The site on this anti-sigma factor antagonist from Pseudomonadota posed a mixed chemical problem. Its largely helical surface set arginines and acidic side chains beside exposed leucines and a phenylalanine, so an antibody Fv had to cover greasy patches while accommodating charges of both signs.

Target sequence: MSVSIHTQTQGQIAKIKLKGRFNFSAHREFRDAYTSALTDAQVKSFEIDMQDVDYIDSSALGMLLLLKERADAERKEIQIVRCSPVVLDVFKVANFKNLFKIS

Starting Fv: VH: EVKLQESGPSLVKPSQTLSLTCSVTGDSVALDYWSWIRQFPGNRLEYMGFVYHRGNTFYNPSLKSRISITRDTSKNQYYLDLNSVTTEDTAVYYCANGYGDYWGQGTTVTVSS VL: DIELTQSPATLSVTPGNSVSISCRASQSVQLNDEKHSLFWYQQKSHESPRLLIKYANELESGIPSRFSGSGSGTDFTLSINSVETEDLAVYFCQQGYTELWTFGGGTKLEIK

A model of the two together, with the target as the first chain:
């Protein structure tokens, strides 16, 4: 089983909540989850909620990096919130704090 | 309206390297996954691999070290190199985005002496 | 590798009748409770494949509603209700569950 992805735009924030195992199997669904918000002029930022993510791998890191590059091209900010200790450890090894606002 | 266009030789001799270019318009090669897919006589489709963020790749294990997919973000192009070809590499070669929404028209490559 | 087996290999149908094409995966391609990483493509003669159905049952924008998809786990079906002459094509299923996409062997739909 892969990750479940739920999206909601609230004000100027596109919120994407992930639950489960975030790996390559989700790459199409993750793209679909953010695509309309990337081109929506009312959306100024993304919030990626990882509270319920219990597994993340290098493929998922790549998916986040591509979203970062696309969001930068549209001048939209990204923050990643509510990471578990396991996910934070992966982000620390990958030096993600240099690229994302992580809280 | 993303558009992809394959270019390269239509005839390659056995043991040579097959080199193809995909020119992309309507999206940036730097900002997505970009794939090569081939179709053999008899319709069988084979996924060859993709290139994405910072030039990282995935390759079909059946193509092992024969394949290389690279990109040039300044030209908005990405490339296929397939080494040591045989007649079994005769196929229509497609470029496509990494989600299958946009495909090029395909280019027929025949491997023959 | 996740192997996809399509059946039948060839269908002949009179316009106005309906057909079903089967795709069986060697292992589950289920992403979550709602979605499966199973896609259907149409390929007309001398054309590239065109995406018809996403996630087993979601119709791609611009595709006629006579096309539909169903199934779960390992067993999937493409249905064409009231086939039209323009539906002459080869149809492929594709899984994207892993980095290594695989395709079914194709089903050639002939119109009689």

All structures and binding changes here came from a prediction model, and none was measured. Numbering is sequential along each chain. Binder residues are marked HC (heavy chain) or LC (light chain), and unmarked residues belong to the target.

At the start, CDR-H1 met Glu69 and Arg70, CDR-H2 covered Leu65 and Leu66, and CDR-H3 lay against His27, Arg28 and Arg31. The light chain reached the target's N-terminus and the stretch from Phe24 to Asp32.

## HC Tyr99→Asp

Checked in silico, HC Tyr99→Asp looked like a major downgrade. The CDR-H3 tyrosine had packed against His27, Arg28 and Arg31, with a backbone hydrogen bond to Arg28. Aspartate kept only Arg28 as a partner, and its new salt bridge there apparently could not replace what tyrosine supplied. The starting design remained the current lead.

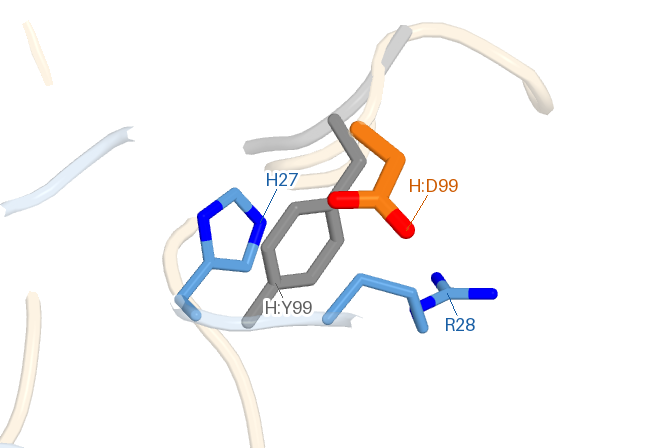
HC Tyr99→Asp near His27 and Arg28, with the old binder overlaid on the new pose, the old side chain gray, the new one orange and target residues blue. The close-ups each come from a single predicted structure, whose polar contacts are dashed; the text counts only contacts that most of the models share.

## HC Ala30→Arg and LC Tyr97→Leu

The predicted consequence of HC Ala30→Arg with LC Tyr97→Leu was strengthened binding. In CDR-H1, alanine had only grazed Leu66 and Glu69, whereas arginine reached far enough to form a salt bridge with Glu69. In CDR-L3, leucine gave up most of the tyrosine's contact with Ser25. The charge pair was a plausible source of the gain, though neither edit was tested alone. Both entered the current lead.

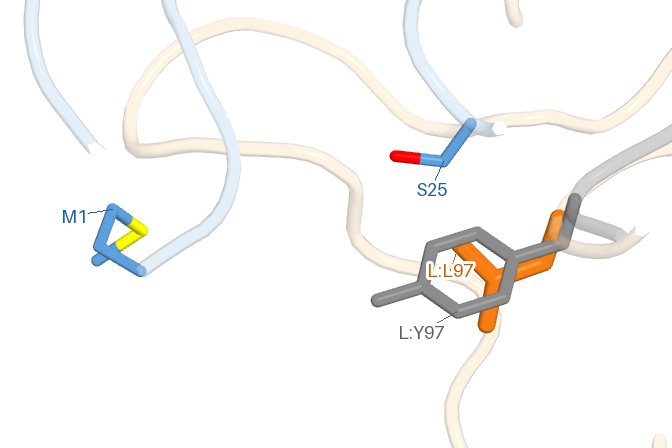
LC Tyr97→Leu, shown with target Met1 and Ser25.

## LC His36→Asn and Gly96→Asp

Tighter binding was computed for LC His36→Asn with LC Gly96→Asp. Neither original residue had held a steady contact, nor did LC Asn36. LC Asp96, however, hydrogen-bonded to His27 and formed a salt bridge with Arg28, suggesting that a carboxylate in CDR-L3 suited this basic patch. Both edits were carried forward.

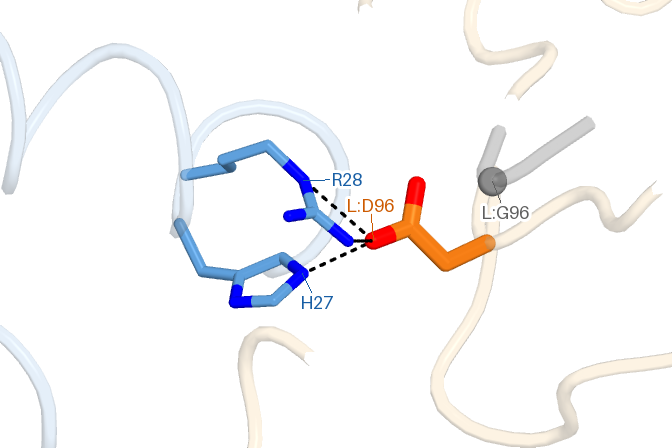
LC Gly96→Asp, shown with target His27 and Arg28.

## HC Leu31→Trp and LC Leu97→Ser

For the mutant combining HC Leu31→Trp and LC Leu97→Ser, predicted binding strength shrank sharply. Tryptophan retained the leucine's packing on Glu69 and Arg70 and added Ala73, but the backbone hydrogen bond to Arg70 disappeared. Serine lost a glancing contact with Phe24. The bulky ring may have displaced CDR-H1, although the two effects could not be separated. Neither edit was kept.

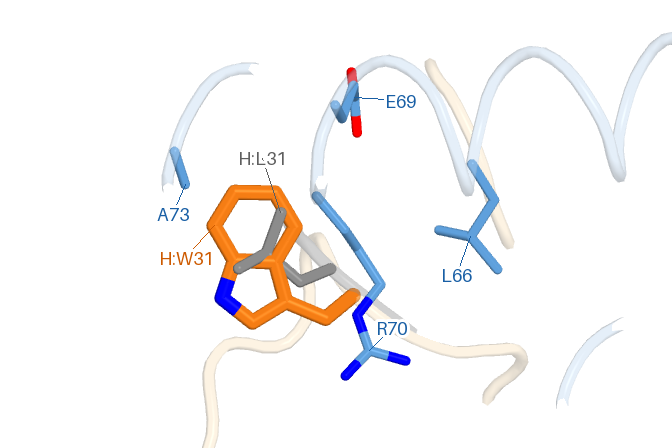
HC Leu31→Trp, shown with target Leu66, Glu69, Arg70 and Ala73.

## HC Arg30→Tyr and LC Glu99→Asp

In silico, HC Arg30→Tyr with LC Glu99→Asp looked much worse than the current lead. Tyrosine surrendered the salt bridge to Glu69 and scarcely reached that residue. Aspartate, a methylene shorter than glutamate, still packed on Phe24 but missed the hydrogen bond to Ser59. Either polar loss could have mattered, and the pair was dropped.

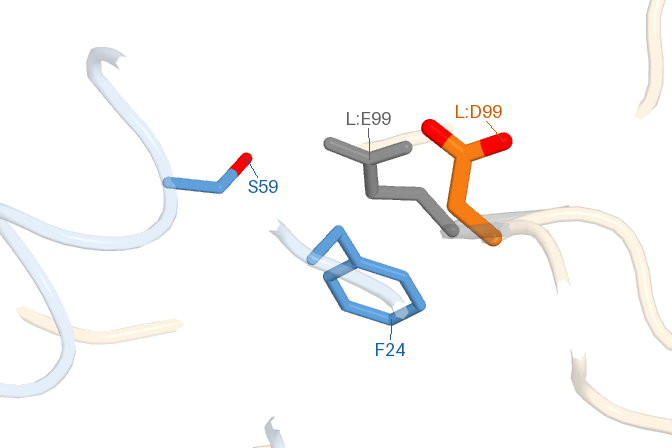
LC Glu99→Asp, shown with target Phe24 and Ser59.

## HC Asp32→Gly and Tyr99→Phe

HC Asp32→Gly with HC Tyr99→Phe resulted in weakened predicted binding. Glycine removed a salt bridge to Arg70, and neighboring HC Leu31 also lost its hold on that arginine. Phenylalanine preserved the tyrosine's contacts and added Leu66. The disruption around Arg70 was more visible, but the missing hydroxyl could also have contributed. The current lead stood.

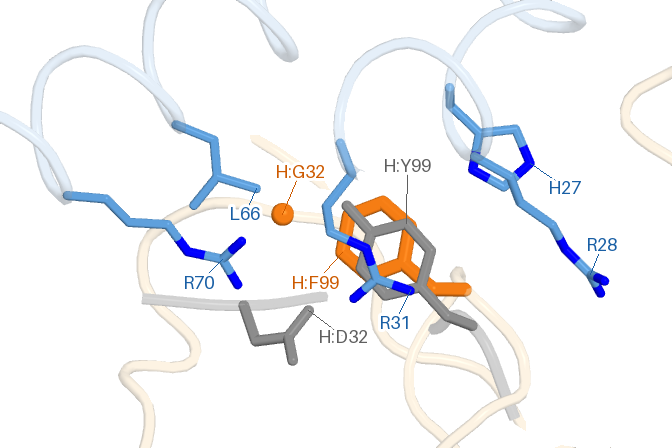
HC Tyr99→Phe and HC Asp32→Gly, shown with target His27, Arg28, Arg31, Leu66 and Arg70.

## HC Asp101→Ile

The computation for HC Asp101→Ile gave weaker binding. This CDR-H3 aspartate had formed a salt bridge with Arg31, which isoleucine merely brushed. A bridge from HC Asp27 to Arg70 appeared elsewhere without making up the difference, suggesting that Arg31 was better served by an acidic partner. The aspartate stayed.

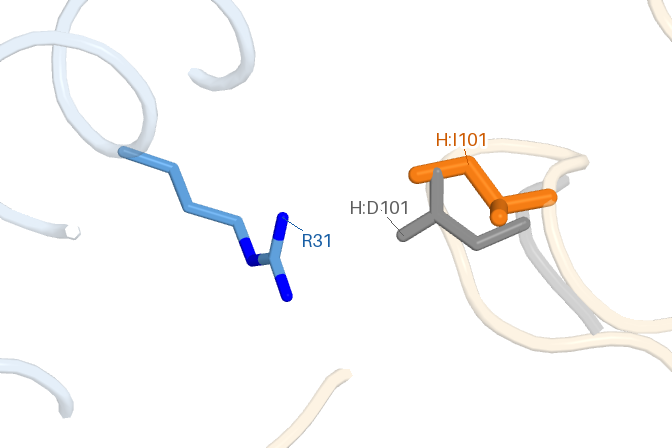
HC Asp101→Ile, shown with target Arg31.

## HC Tyr99→Thr and LC Asn32→Ile

With HC Tyr99→Thr and LC Asn32→Ile, modelled binding strength fell. Threonine held on to Arg28 but no longer covered His27 or Arg31. In CDR-L1, isoleucine traded a hydrogen bond to Glu29 for packing along Ser2, Val3 and Ser4 and a backbone hydrogen bond to Ser2. These N-terminal contacts apparently did not offset the losses, and neither edit was retained.

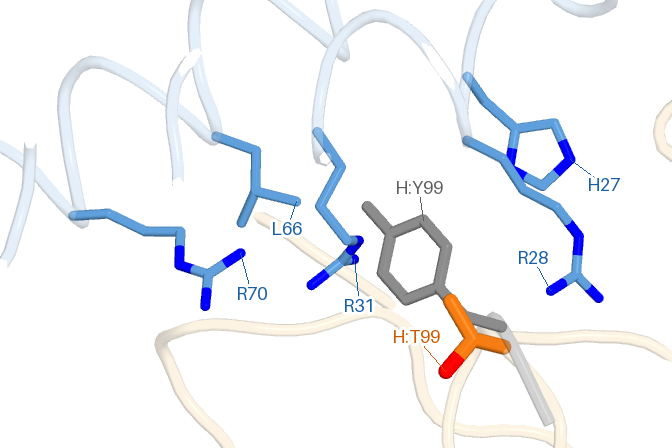
HC Tyr99→Thr, shown with target His27, Arg28, Arg31, Leu66 and Arg70.

## HC Asn56→Tyr

Checked computationally, HC Asn56→Tyr looked like an upgrade. The CDR-H2 asparagine had made no lasting contact, while tyrosine packed against Ser58, Leu61 and Leu65. Its broad ring probably helped by covering exposed hydrophobic surface. HC Tyr33 also gained packing on Phe24 and a hydrogen bond to His27, while letting go of Leu66. This mutant became the current lead.

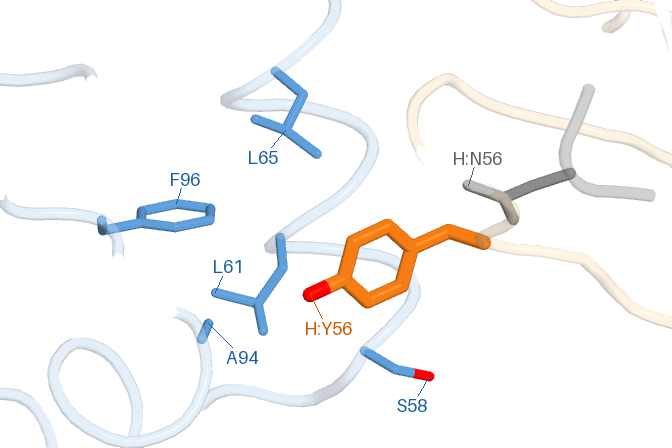
HC Asn56→Tyr, shown with target Ser58, Leu61, Leu65, Ala94 and Phe96.

## LC Asp96→Tyr

The predicted effect of LC Asp96→Tyr was greatly weakened binding. Tyrosine still packed on His27 but lost both the hydrogen bond to it and the salt bridge to Arg28, even as HC Asp101 picked up that arginine. This single edit supported the inference that the carboxylate mattered more than bulk here. It was not kept.

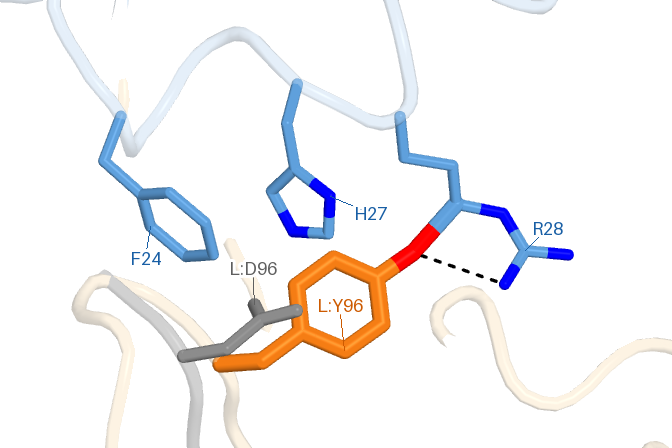
LC Asp96→Tyr, shown with target Phe24, His27 and Arg28.

## HC Tyr99→Met

Far weaker binding was computed for HC Tyr99→Met. Methionine kept the backbone hydrogen bond and packed on Arg28 and Arg31, but lost His27 and Leu66, which the tyrosine touched in the current lead. The HC Asp32 bridge also moved from Arg70 to Arg31. A flexible hydrophobic chain seemed a poor substitute, so tyrosine remained.

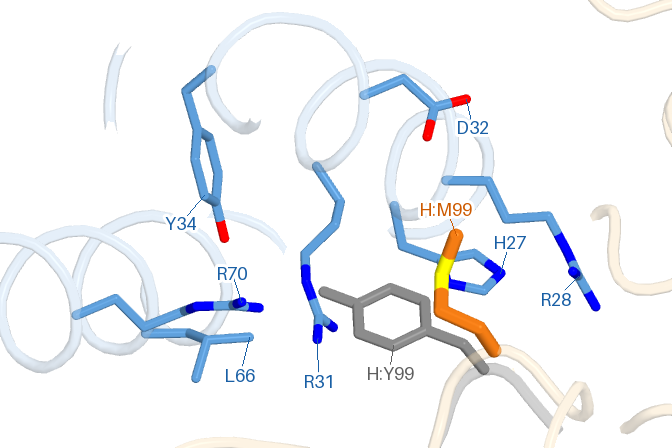
HC Tyr99→Met, shown with target residues including His27, Arg28, Arg31 and Leu66.

## HC Tyr99→Gly and LC Tyr55→Gln

For HC Tyr99→Gly with LC Tyr55→Gln, expected binding strength dropped steeply. Glycine lost all the tyrosine's packing and retained only the backbone hydrogen bond to Arg28. In CDR-L2, glutamine only skimmed Arg28, against which the ring had rested. Stripping two aromatic neighbors from one arginine probably hurt, though their shares were unclear. Both edits were discarded.

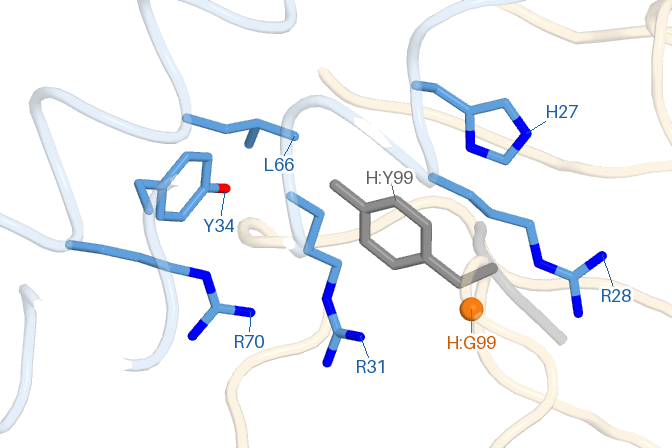
HC Tyr99→Gly, shown with target residues including His27, Arg28, Arg31 and Leu66.

## LC Asp96→Asn and Thr98→Leu

In silico, LC Asp96→Asn with LC Thr98→Leu looked like a substantial downgrade. Asparagine, similar in size to aspartate but neutral, lost the bonds to His27 and Arg28. Leucine grazed Phe24, just as threonine had. This fitted a need for negative charge at LC position 96, although the leucine could not be ruled out. The current lead was unchanged.

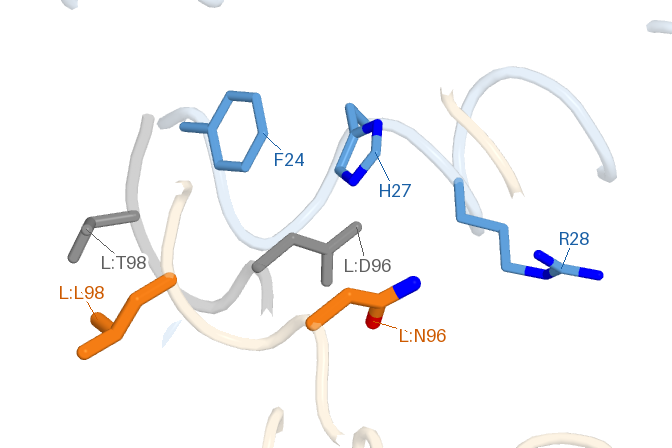
LC Asp96→Asn and LC Thr98→Leu, shown with target Phe24, His27 and Arg28.

## HC Arg30→Lys and Asp101→Tyr

The modelled consequence of HC Arg30→Lys with HC Asp101→Tyr was much weaker binding. Lysine kept the positive charge but not the salt bridge to Glu69, perhaps because it lacked arginine's reach. Tyrosine exchanged the Arg31 bridge for packing on Arg28 and target Asp32, plus a hydrogen bond to the latter. Those contacts apparently fell short of the lost charge pairs, and neither edit was carried forward.

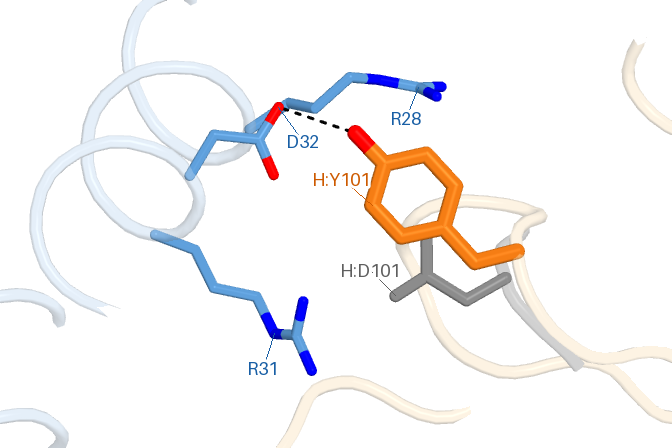
HC Asp101→Tyr near target Arg28, Arg31 and Asp32, with the old binder overlaid on the new pose.

## LC Trp101→Ile

The computation for LC Trp101→Ile gave tighter binding. The CDR-L3 tryptophan had packed on Arg28 in the starting design, but made only marginal contact in the current lead. Isoleucine packed on Phe24 instead, plausibly a better fit for a compact hydrophobic side chain. HC Tyr56 gained Gly62, while HC His53 lost Leu66 and Glu69. The edit joined the current lead.

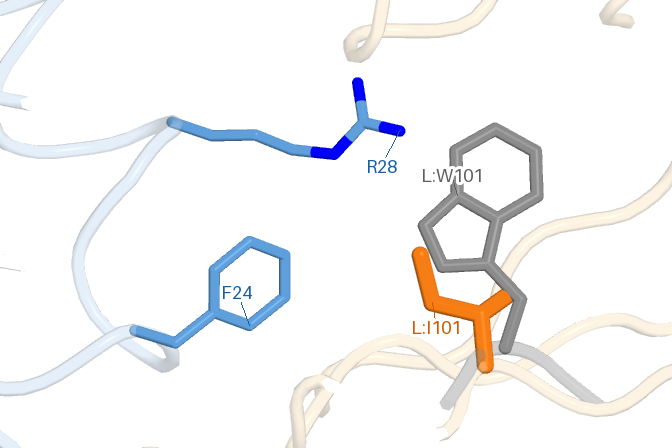
LC Trp101→Ile, shown with target Phe24 and Arg28.

## HC Tyr99→Phe

For HC Tyr99→Phe alone, predicted binding strength shrank considerably. Phenylalanine reproduced the packing on His27, Arg28 and Arg31 and the backbone hydrogen bond, so the contacts did not explain the result. It implied that the hydroxyl mattered as well as the ring. Tyrosine was retained.

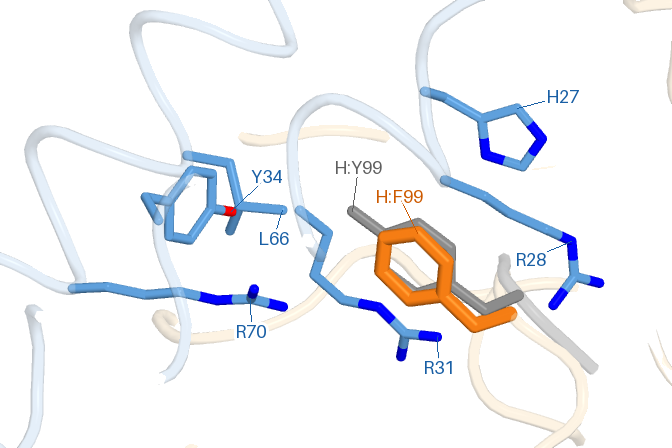
HC Tyr99→Phe, shown with target residues including His27, Arg28, Arg31 and Tyr34.

## HC Tyr99→Phe and LC Tyr55→Ser

Checked in silico, HC Tyr99→Phe with LC Tyr55→Ser looked far worse. Serine lost the tyrosine's packing on Arg28, while phenylalanine left both Arg28 and Arg31 and lay against Phe24 and His27. Because phenylalanine alone had already fared badly, the serine's own cost remained uncertain. Neither edit was kept.

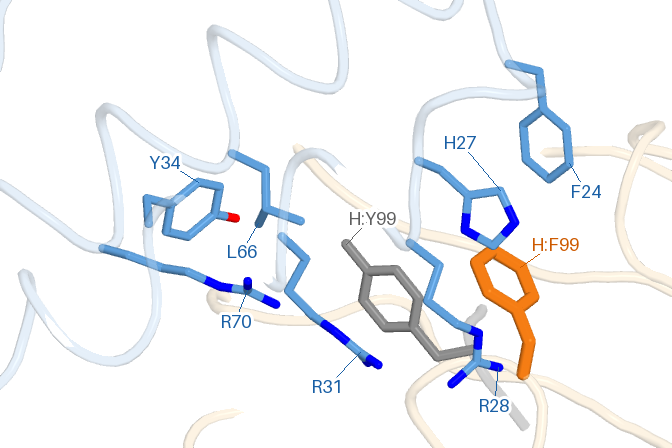
HC Tyr99→Phe, shown with target residues including Phe24, His27, Arg28 and Arg31.

## What the predictions favored

The best design was the LC Trp101→Ile mutant, which also carried HC Ala30→Arg, HC Asn56→Tyr, LC His36→Asn, LC Gly96→Asp and LC Tyr97→Leu. It had a confidently modelled interface and was predicted to bind far better than the start.

Final Fv: VH: EVKLQESGPSLVKPSQTLSLTCSVTGDSVRLDYWSWIRQFPGNRLEYMGFVYHRGYTFYNPSLKSRISITRDTSKNQYYLDLNSVTTEDTAVYYCANGYGDYWGQGTTVTVSS VL: DIELTQSPATLSVTPGNSVSISCRASQSVQLNDEKNSLFWYQQKSHESPRLLIKYANELESGIPSRFSGSGSGTDFTLSINSVETEDLAVYFCQQDLTELITFGGGTKLEIK

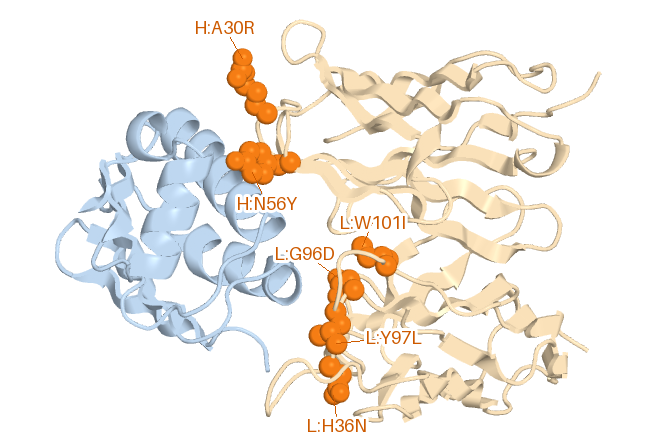
The whole final complex, with the target pale blue, the binder pale orange and the side chains that differ from the start as orange spheres.

At His27, Arg28 and Arg31, the predictions favored tyrosine at HC 99, flanked by aspartates at LC 96 and HC 101. On the hydrophobic surface, they favored tyrosine at HC 56 over Leu61 and Leu65, and isoleucine at LC 101 against Phe24. Evidence from paired edits, which was less certain, supported HC Arg30 for Glu69, HC Leu31 and HC Asp32 for Arg70, LC Glu99 for Ser59, and LC Tyr55 against Arg28.

The predictions argued against replacing HC Tyr99 and against trading these salt bridges for neutral bulk. Even conservative swaps deserved caution, since mutants containing them lost predicted binding whether they removed a hydroxyl, neutralized a carboxylate or shortened a charged side chain.